Interviewer: The binder covers a surface of helices and loops on a bacterial rhodanese-like domain-containing protein, where exposed aromatic side chains lie beside a cluster of positive charges.

The target sequence is MYKADLGPKETFQKMQEDPDAVMIDVRTQAEWAYVGGPVVERLMRLSWQVFPEMHVNESFVEHFASTDLPRDTQIFLLCRSGVRSAAAASALTEAGYENCYNVATGFEGDKDENGHRGNVNGWKHDGLPWVQG

The starting binder, a 93-residue minibinder, is MDKKEVKEVVEKIKNADDKEETYELIQKAADDIDQSEDNKKLFLFLIEKIGEIKGRKERYILALGYLMTWAKDEGLLTEEIRKKLLEVRKKLQ

Modelled complex:
Amino acid sequence: MYKADLGPKETFQKMQEDPDAVMIDVRTQAEWAYVGGPVVERLMRLSWQVFPEMHVNESFVEHFASTDLPRDTQIFLLCRSGVRSAAAASALTEAGYENCYNVATGFEGDKDENGHRGNVNGWKHDGLPWVQG
Amino acid sequence: MDKKEVKEVVEKIKNADDKEETYELIQKAADDIDQSEDNKKLFLFLIEKIGEIKGRKERYILALGYLMTWAKDEGLLTEEIRKKLLEVRKKLQ
């Protein structure tokens, strides 16, 4: 089991406190281009699902491991709303990474009562640094 | 949401001033469709109608790529829908 679910504000603060921490944005390239992305010092973009088949990226762990980062590195995994990133955090944890966190609510956040995202929670809603892609 | 409402949203999408408004309208339409009884049929209809819009193809190529990810996450991505997204996206190129 990955270490914890953390909200975006707590994630941002932890990353500011640890210059070695990394964030993995596990969204697709289309999401980065159309929705935008977080601004953090160490951002890695590595998709959990691969366009156009949308299968799980079977090389996800291998690609991250190629960075040779220490096994105790703080790793914050981010997706749209926290689901894909939880799966990715679990995969890295099973591979031996000790400090994987899921960014709960993600970049765009949960749906409100009208089925729309961005009005309840999420990185953008919380006012954290981000750029349009 | 029904097909009449999807056509109305597509007209708004067609007339959007910039990329950000286009994206917001498409995302809202997708979310509204997800709450509908015939969501898979309505989603296919939305994809088809977006593919019929003339001009500003880059916006719609990117939007259809986003909708692929969205549909997978929401449990709406059937093989039929995946193929339609790719077909329409290719036509716009």
């Amino acid at each position: 089991m990955y270490k914890a679910d953390l909200g975006p504000k707590e994630t941002f603060q932890k990353m500011q406190e640890d210059p070695d921490a990394v964030m993995i944005d596990v969204r697709t390239q289309a999401e980065w281009a159309y929705v935008g992305g977080p601004v953090v010092e160490r951002l890695m973009r590595l998709s959990w699902q691969v366009f156009p088949e949308m299968h799980v990226n079977e090389s996800f762990v291998e690609h991250f491991a190629s960075t040779d980062l220490p096994r105790d590195t703080q790793i914050f995994l981010l997706c749209r709303s926290g689901v894909r990133s939880a799966a990715a955090a679990s995969a890295l944890t099973e591979a031996g990474y000790e400090n994987c966190y899921n960014v709960a609510t993600g970049f765009e956040g949960d749906k409100d009562e009208n089925g729309h995202r961005g009005n309840v929670n999420g990185w953008k809603h919380d006012g954290l640094p981000w750029v349009q892609g | 949401m029904d097909k009449k409402e999807v056509k109305e949203v597509v007209e708004k999408i067609k007339n959007a001033d910039d990329k950000e408004e286009t994206y917001e309208l498409i995302q809202k339409a997708a979310d509204d469709i997800d709450q509908s009884e015939d969501n898979k049929k309505l989603f296919l209809f939305l994809i088809e109608k977006i593919g019929e819009i003339k001009g500003r193809k880059e916006r719609y190529i990117l939007a259809l790529g986003y909708l692929m990810t969205w549909a997978k996450d929401e449990g709406l991505l059937t093989e039929e829908i995946r193929k339609k997204l790719l077909e329409v996206r290719k036509k716009l190129q």

How do they fit together?

Designer: The binder's second helix runs past target Y34 and H116. Its fourth also meets Y34 and reaches target M54, R80 and R84, while its fifth touches target F51 and P52. All structures and binding outcomes here are computed, not measured.

Interviewer: Take K19E, E20D and Q27F. Binder K19 rests on target Y34, while E20 and Q27 graze target Q132 and E108. Does predicted binding survive intact?

Designer: No, it weakens, and no reliable pose emerges. Reversing a charge beside Y34 may hurt, but any of the three could be responsible.

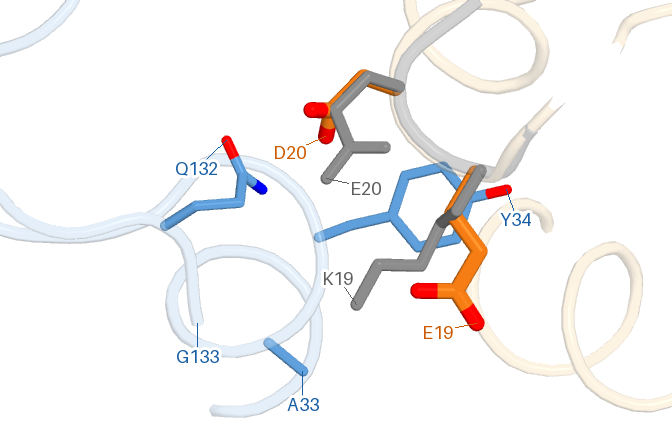
K19E and E20D overlaid on the earlier pose near target Y34 and Q132, with old side chains gray, new ones orange and target residues blue. Only one of the repeated predictions is pictured each time, with dashes for its possible hydrogen bonds; only those that persist from model to model count as bonds in the text.

Interviewer: Imagine only D31E and M68Y. Binder D31 touches target G115, and M68 lies against target F51 and M54. How would affinity compare?

Designer: It is predicted to be lower. The placement is uncertain, so contacts cannot explain why.

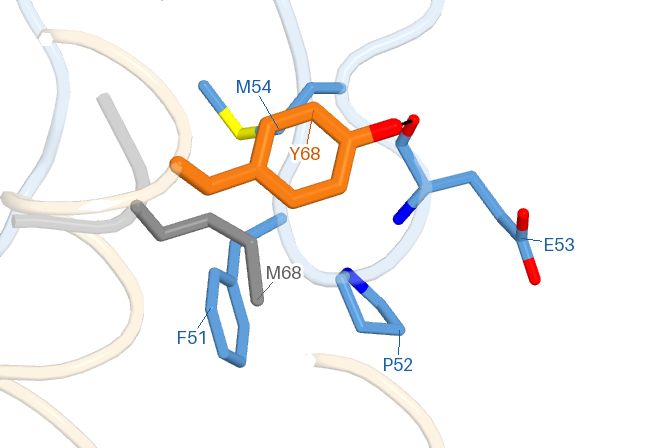
M68Y beside target F51, P52 and M54.

Interviewer: Binder Q27 skims target E108, A63 touches target Y34, and D73 forms salt bridges with target R80 and R84. What's the verdict on Q27Y, A63R and D73G?

Designer: Unfavorable: weaker predicted binding, with no dependable pose. Glycine cannot pair with the arginines, and the other two mutations may add crowding.

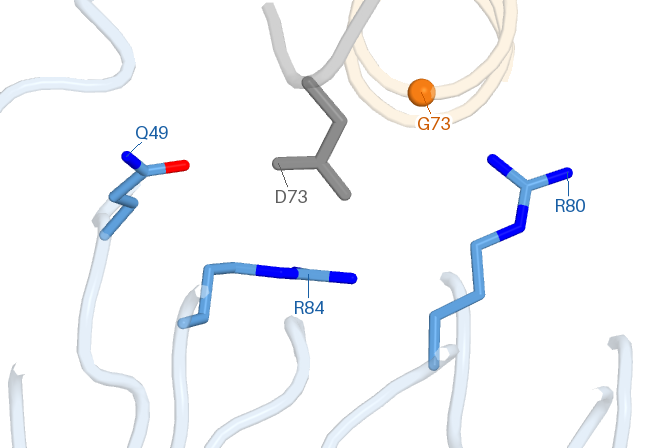
D73G near target R80 and R84.

Interviewer: Binder Y23, L62 and A63 all contact target Y34, and Y23 hydrogen-bonds to target E108. With Y23E, L62G and A63G, would binding remain the same?

Designer: No, it is expected to decrease, and the pose is unresolved. These mutations probably strip away the nonpolar cover around Y34, and glycines can loosen a helix.

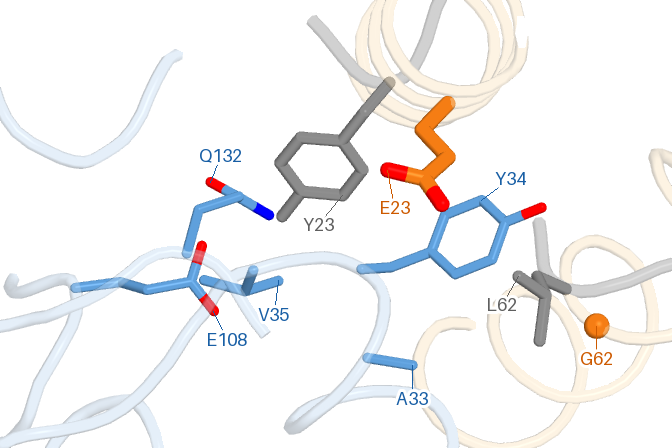
Y23E and L62G around target A33, Y34 and V35.

Interviewer: Now I26V, K28R and D73E. Binder I26 has no steady contact, K28 leans on target H116, and D73 pairs with the arginines but sits near the like charge of target E31. Stronger or weaker?

Designer: Stronger, by prediction, so this mutant becomes the best design so far. V26 touches target Y34, and R28 adds a hydrogen bond to H116. E73 keeps the salt bridge to target R84, hydrogen-bonds to target Q49 and escapes the close like charge. Its longer reach may help, though the credit is shared.

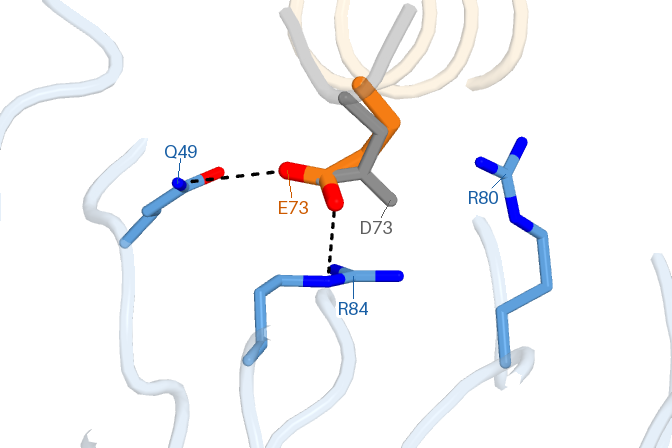
D73E among target Q49, R80 and R84.

Interviewer: Building on that, take Y66F and L86I. Binder Y66 lies on target E31, Y34 and V35, and L86 on target F51 and P52. Which way does affinity shift?

Designer: Sharply downward in the prediction, with no trustworthy pose. The tyrosine hydroxyl or leucine's shape may matter, but I cannot separate them.

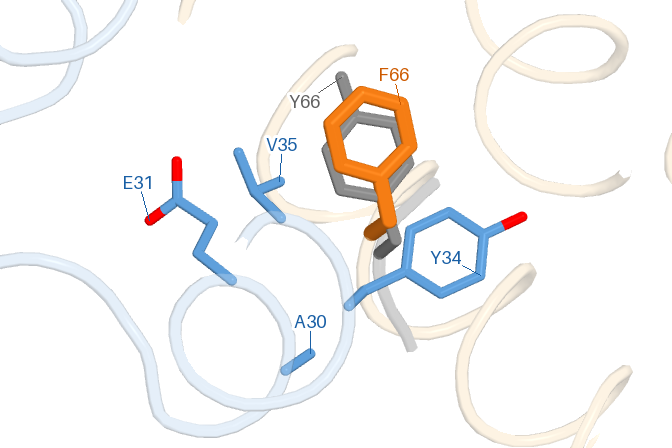
Y66F near target E31, Y34 and V35.

Interviewer: Binder E20 brushes target Q132, I47 has no steady contact, and T69 hydrogen-bonds to target T28 and touches target E31. Does binding survive E20D, I47V and T69V?

Designer: No, it is predicted to weaken. Without a settled pose, the cause stays open.

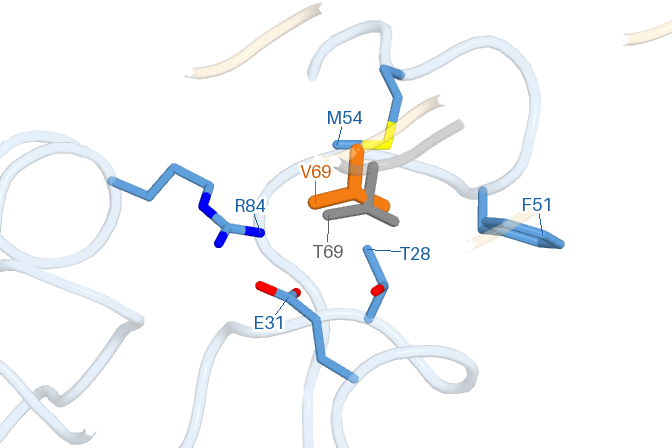
T69V near target T28, E31 and M54.

Interviewer: Imagine T22N, Y23F and M68Y. Binder T22 grazes target Y34, Y23 rests on it, and M68 touches target F51 and M54. How would affinity compare?

Designer: Far higher, as modelled, and all three carry forward. N22 hydrogen-bonds to Y34, and F23 covers target Y34 and V35. Y68 spans target F51, P52 and M54 and hydrogen-bonds to the P52 backbone. Binder E20 also gains a salt bridge to target K124, while T69 loses touch with target T28. Pairing ring contacts with hydrogen bonds probably suits these exposed patches. M68Y also appeared in a losing mutant, so context seems to matter.

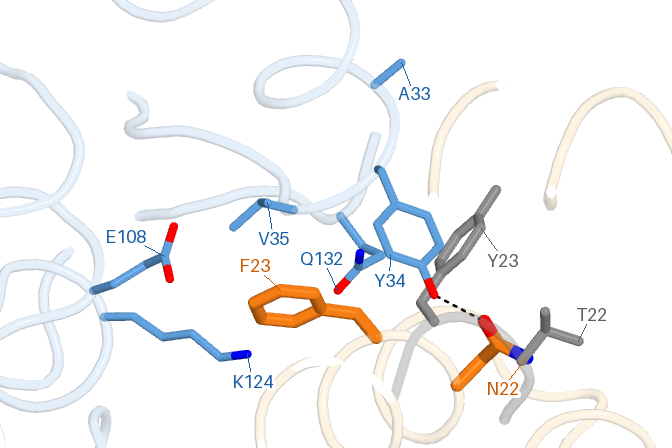
Y23F and T22N around target Y34 and V35.

Interviewer: Binder R28 sits on target H116, L42 has no steady contact, and E73 now bridges target R80 and R84. What's the verdict on R28K, L42F and E73D?

Designer: Very unfavorable: much weaker predicted binding. K28 hardly reaches H116, and F42 still has no steady contact. D73 keeps both bridges but again lies near target E31. Preserving charge seems insufficient when the side chain's reach changes.

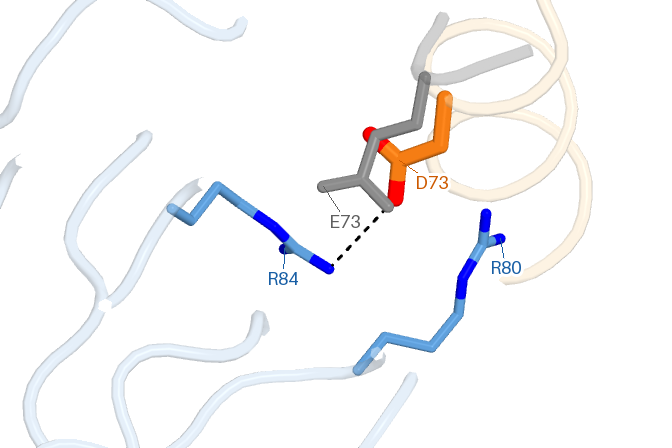
E73D facing target R80 and R84.

Interviewer: Binder R28 touches target H116, G65 skims target A30 and F51, and E74 pairs with target R80, K111 and R117. With R28H, G65I and E74Q, would binding remain the same?

Designer: No, it is predicted to fall steeply, leaving no credible pose. Neutral glutamine cannot make those three salt bridges, a plausible cost, and isoleucine may not fit where glycine did.

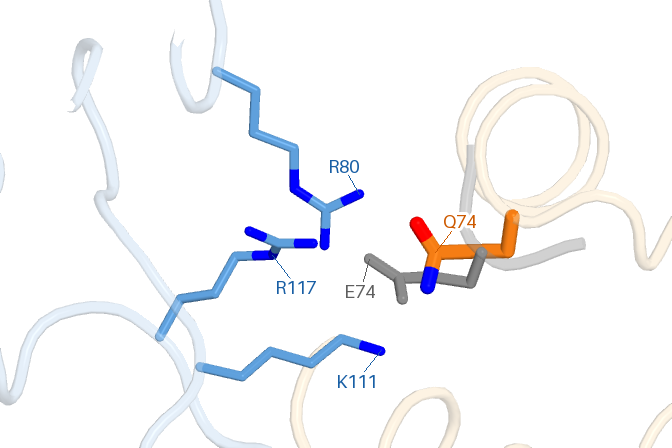
E74Q near target R80, K111 and R117.

Interviewer: Consider F23M, R59K and Y68F. Binder F23 covers target Y34 and V35, R59 brushes Y34, and Y68 hydrogen-bonds to target P52. Stronger or weaker?

Designer: Much weaker, in the model. M23 loses V35, K59 still only brushes Y34, and F68 keeps its packing without the hydrogen bond. Binder E20 and E24 also lose their bridges to target K124. The ring at 23 and hydroxyl at 68 may help hold the binder in register.

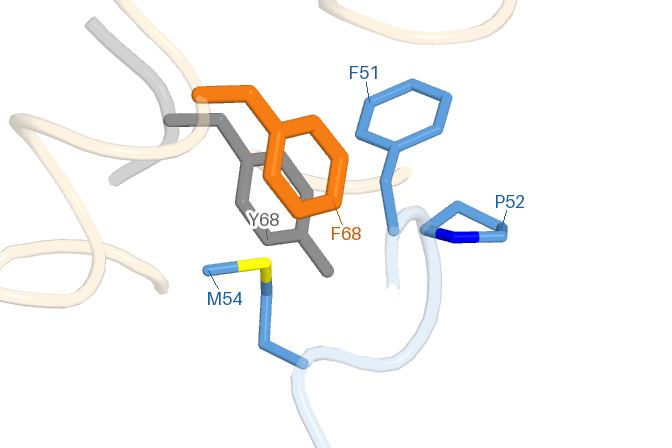
Y68F against target F51, P52 and M54.

Interviewer: Binder L62 contacts target A30, A33 and Y34, and E74 has its three salt bridges. Which way do L62D and E74D shift affinity?

Designer: Downward, by prediction. D74 retains all three bridges, while D62 loses A30. I suspect the charge placed on a nonpolar patch, though neither mutation is isolated.

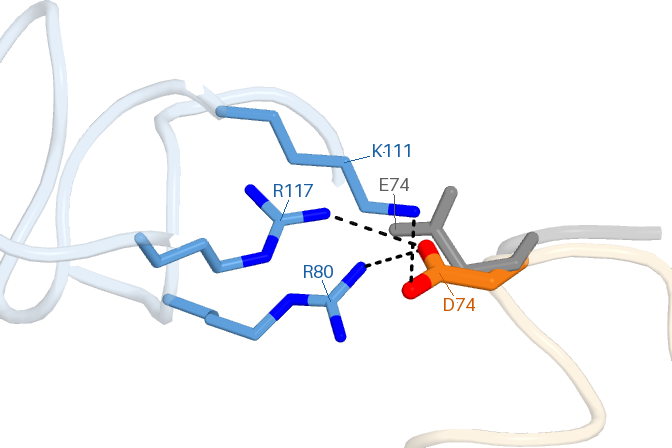
E74D among target R80, K111 and R117.

Interviewer: Binder R28 and D31 touch target H116, D31 hydrogen-bonds to the target R117 backbone, and W70 grazes target R80. Does binding survive R28L, D31N and W70T?

Designer: No, it is predicted to weaken greatly, and the pose is uncertain. The H116 loop may need its charged partners, or losing tryptophan may disturb the binder's fold.

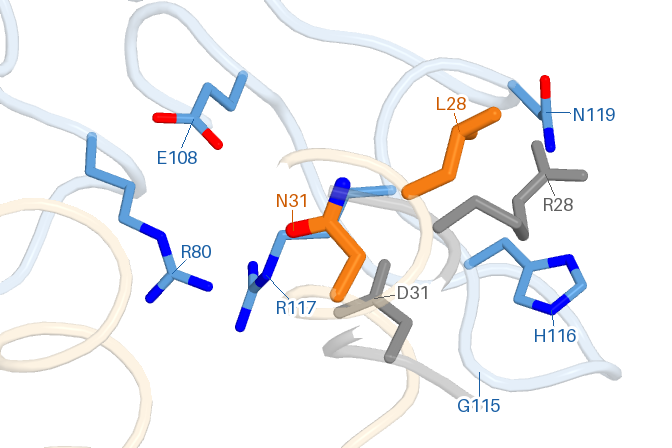
D31N and R28L overlaid on the earlier pose near target H116 and R117.

Interviewer: Imagine V26I and D31G. Binder V26 touches target Y34, and D31 holds target H116 and R117. How would affinity compare?

Designer: It is computed to be lower. I26 still touches Y34, but G31 only skims the loop. Neighbors pick up hydrogen bonds there, apparently without making up for the missing side chain.

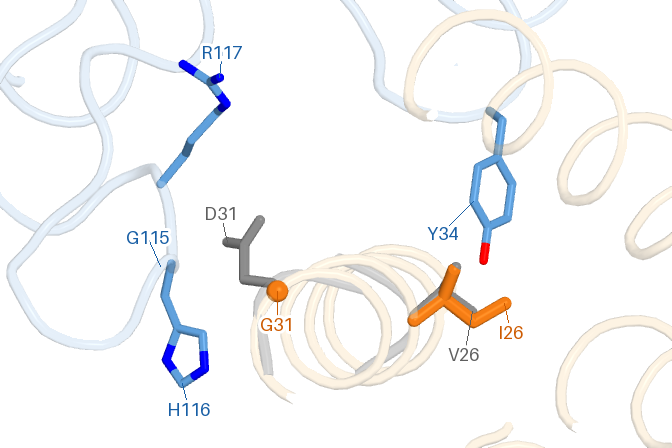
D31G and V26I near target Y34, H116 and R117.

Interviewer: Binder F23 and L62 flank target Y34, and E73 bridges target R80 and R84. What's the verdict on F23Y, L62R and E73D?

Designer: Strongly unfavorable for predicted binding. Y23 gains a hydrogen bond to target E108, but binder Q27 loses its own. R62 gives up target A30, and D73 again approaches target E31. The charge at 62 and that repulsion are plausible causes, echoing earlier mutants.

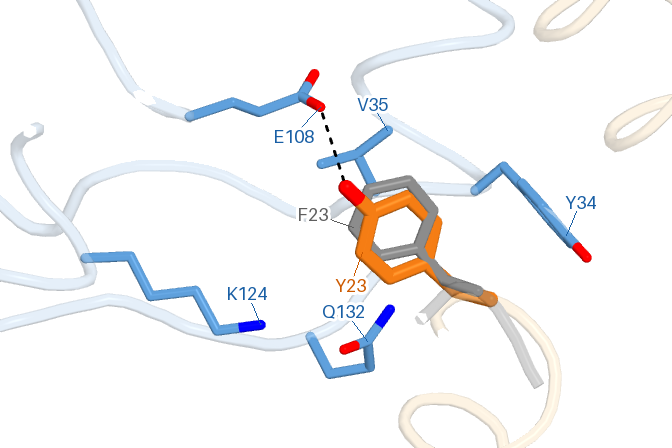
F23Y near target Y34, V35 and E108.

Interviewer: Binder R28, D31 and D32 all meet target H116. With R28D, D31T and D32N, would binding remain the same?

Designer: No, a large decrease is predicted. N32 keeps a hydrogen bond to H116, but D28 scarcely reaches it, and T31 lacks the bond to the target R117 backbone. The bridges to target K124 also vanish. Position 28 probably needs arginine's reach.

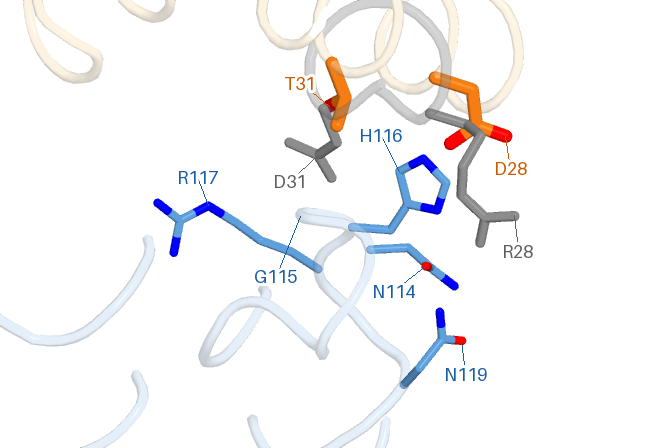
D31T and R28D along target G115, H116 and R117.

Interviewer: Take D31E and T69V. Binder D31 contacts target H116 and R117, and T69 touches target E31 and M54. Stronger or weaker?

Designer: Stronger, as predicted, making this the best design so far. Binder E31 keeps the same loop contacts, and V69 adds packing against target T28, although binder D34 loses a bridge to target K111. Threonine's bond to T28 was already gone, so a methyl group may serve better than its hydroxyl. Each mutation appeared earlier in a losing mutant, with different companions and background.

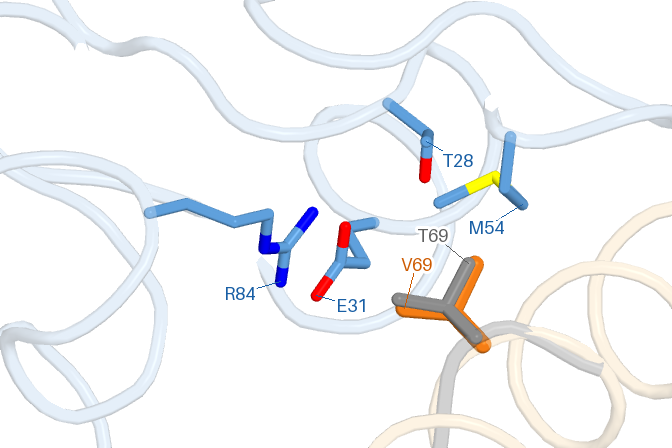
T69V beside target T28, E31 and M54.

Interviewer: From there, consider E20D, E31D and L86W. Binder E20 contacts target K124, W130 and Q132, binder E31 holds the H116 loop, and L86 touches target P52. Which way does affinity shift?

Designer: Downward, in the prediction. D20 loses Q132, while D31 keeps its contacts. W86 adds target F51, but binder Y68 loses target M54. Shorter acids may fit less well, or tryptophan may displace its neighbors.

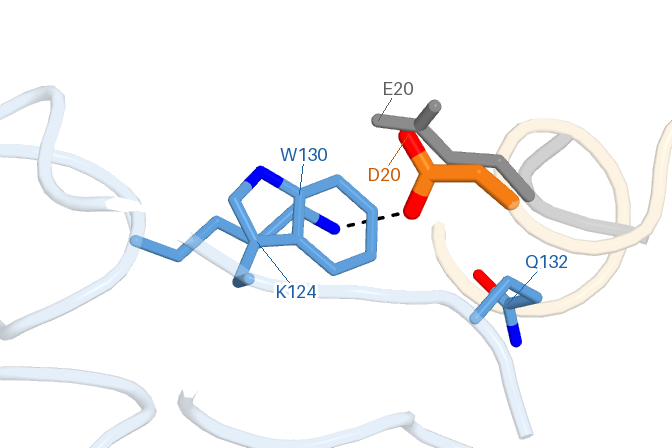
E20D near target K124, W130 and Q132.

Interviewer: Binder V69 nestles against target T28, E31 and M54, and L86 against target P52. Does binding survive V69Q and L86N?

Designer: No, it is predicted to weaken considerably. Q69 adds hydrogen bonds to target T28 and E31, but N86 has no steady contact, and the bridges to target K124 disappear. New hydrogen bonds apparently do not repay those losses.

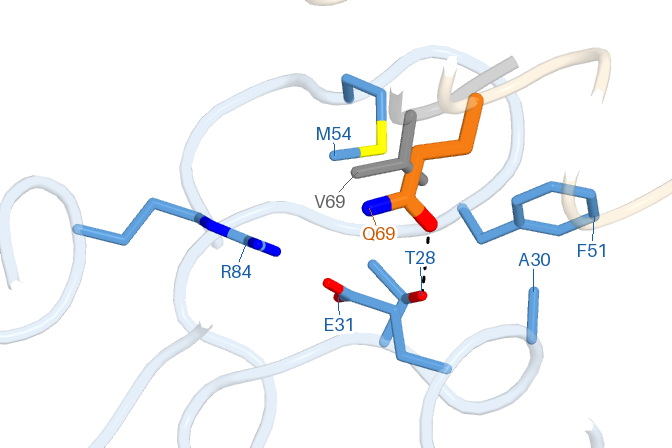
V69Q among target T28, E31 and M54.

Interviewer: Which design comes out best overall?

Designer: The one carrying T22N, Y23F, I26V, K28R, D31E, M68Y, T69V and D73E. Its modelled interface is confident, and its predicted binding is far better than the start's.

Its sequence is MDKKEVKEVVEKIKNADDKEENFELVQRAAEDIDQSEDNKKLFLFLIEKIGEIKGRKERYILALGYLYVWAKEEGLLTEEIRKKLLEVRKKLQ

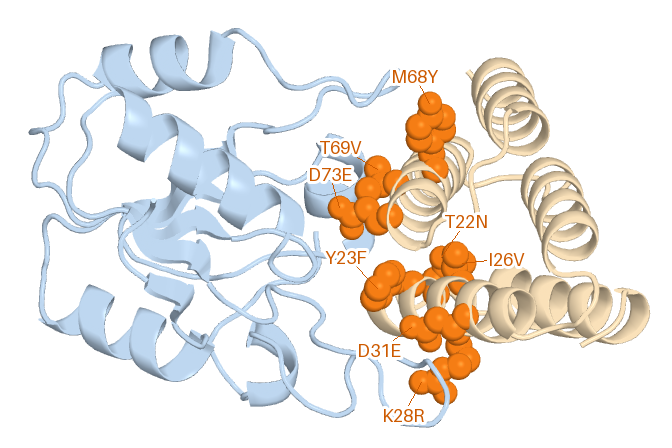
The final complex, with the target pale blue, the binder pale orange and side chains that differ from the start as orange spheres.

Interviewer: What does this target want from a binder?

Designer: Since mutations came in groups, each preference is an inference. The predictions favor surrounding target Y34 with binder F23, V26, L62, A63 and Y66, plus a hydrogen bond from N22. Around target F51, P52 and M54, they favor tyrosine at 68, for both ring and hydroxyl, with modest nonpolar side chains at 69 and 86.

They favor binder glutamates facing the positive charges: E73 for target R80 and R84, E74 for target R80, K111 and R117, and E20 and E24 for target K124. The target's H116 loop suits arginine at 28 and an acid at 31, preferably glutamate.

They disfavor charge at 62, glycine in place of contacting side chains, replacing the arginine at 28, aspartate at 73 near target E31, and trading nonpolar packing for extra hydrogen bonds.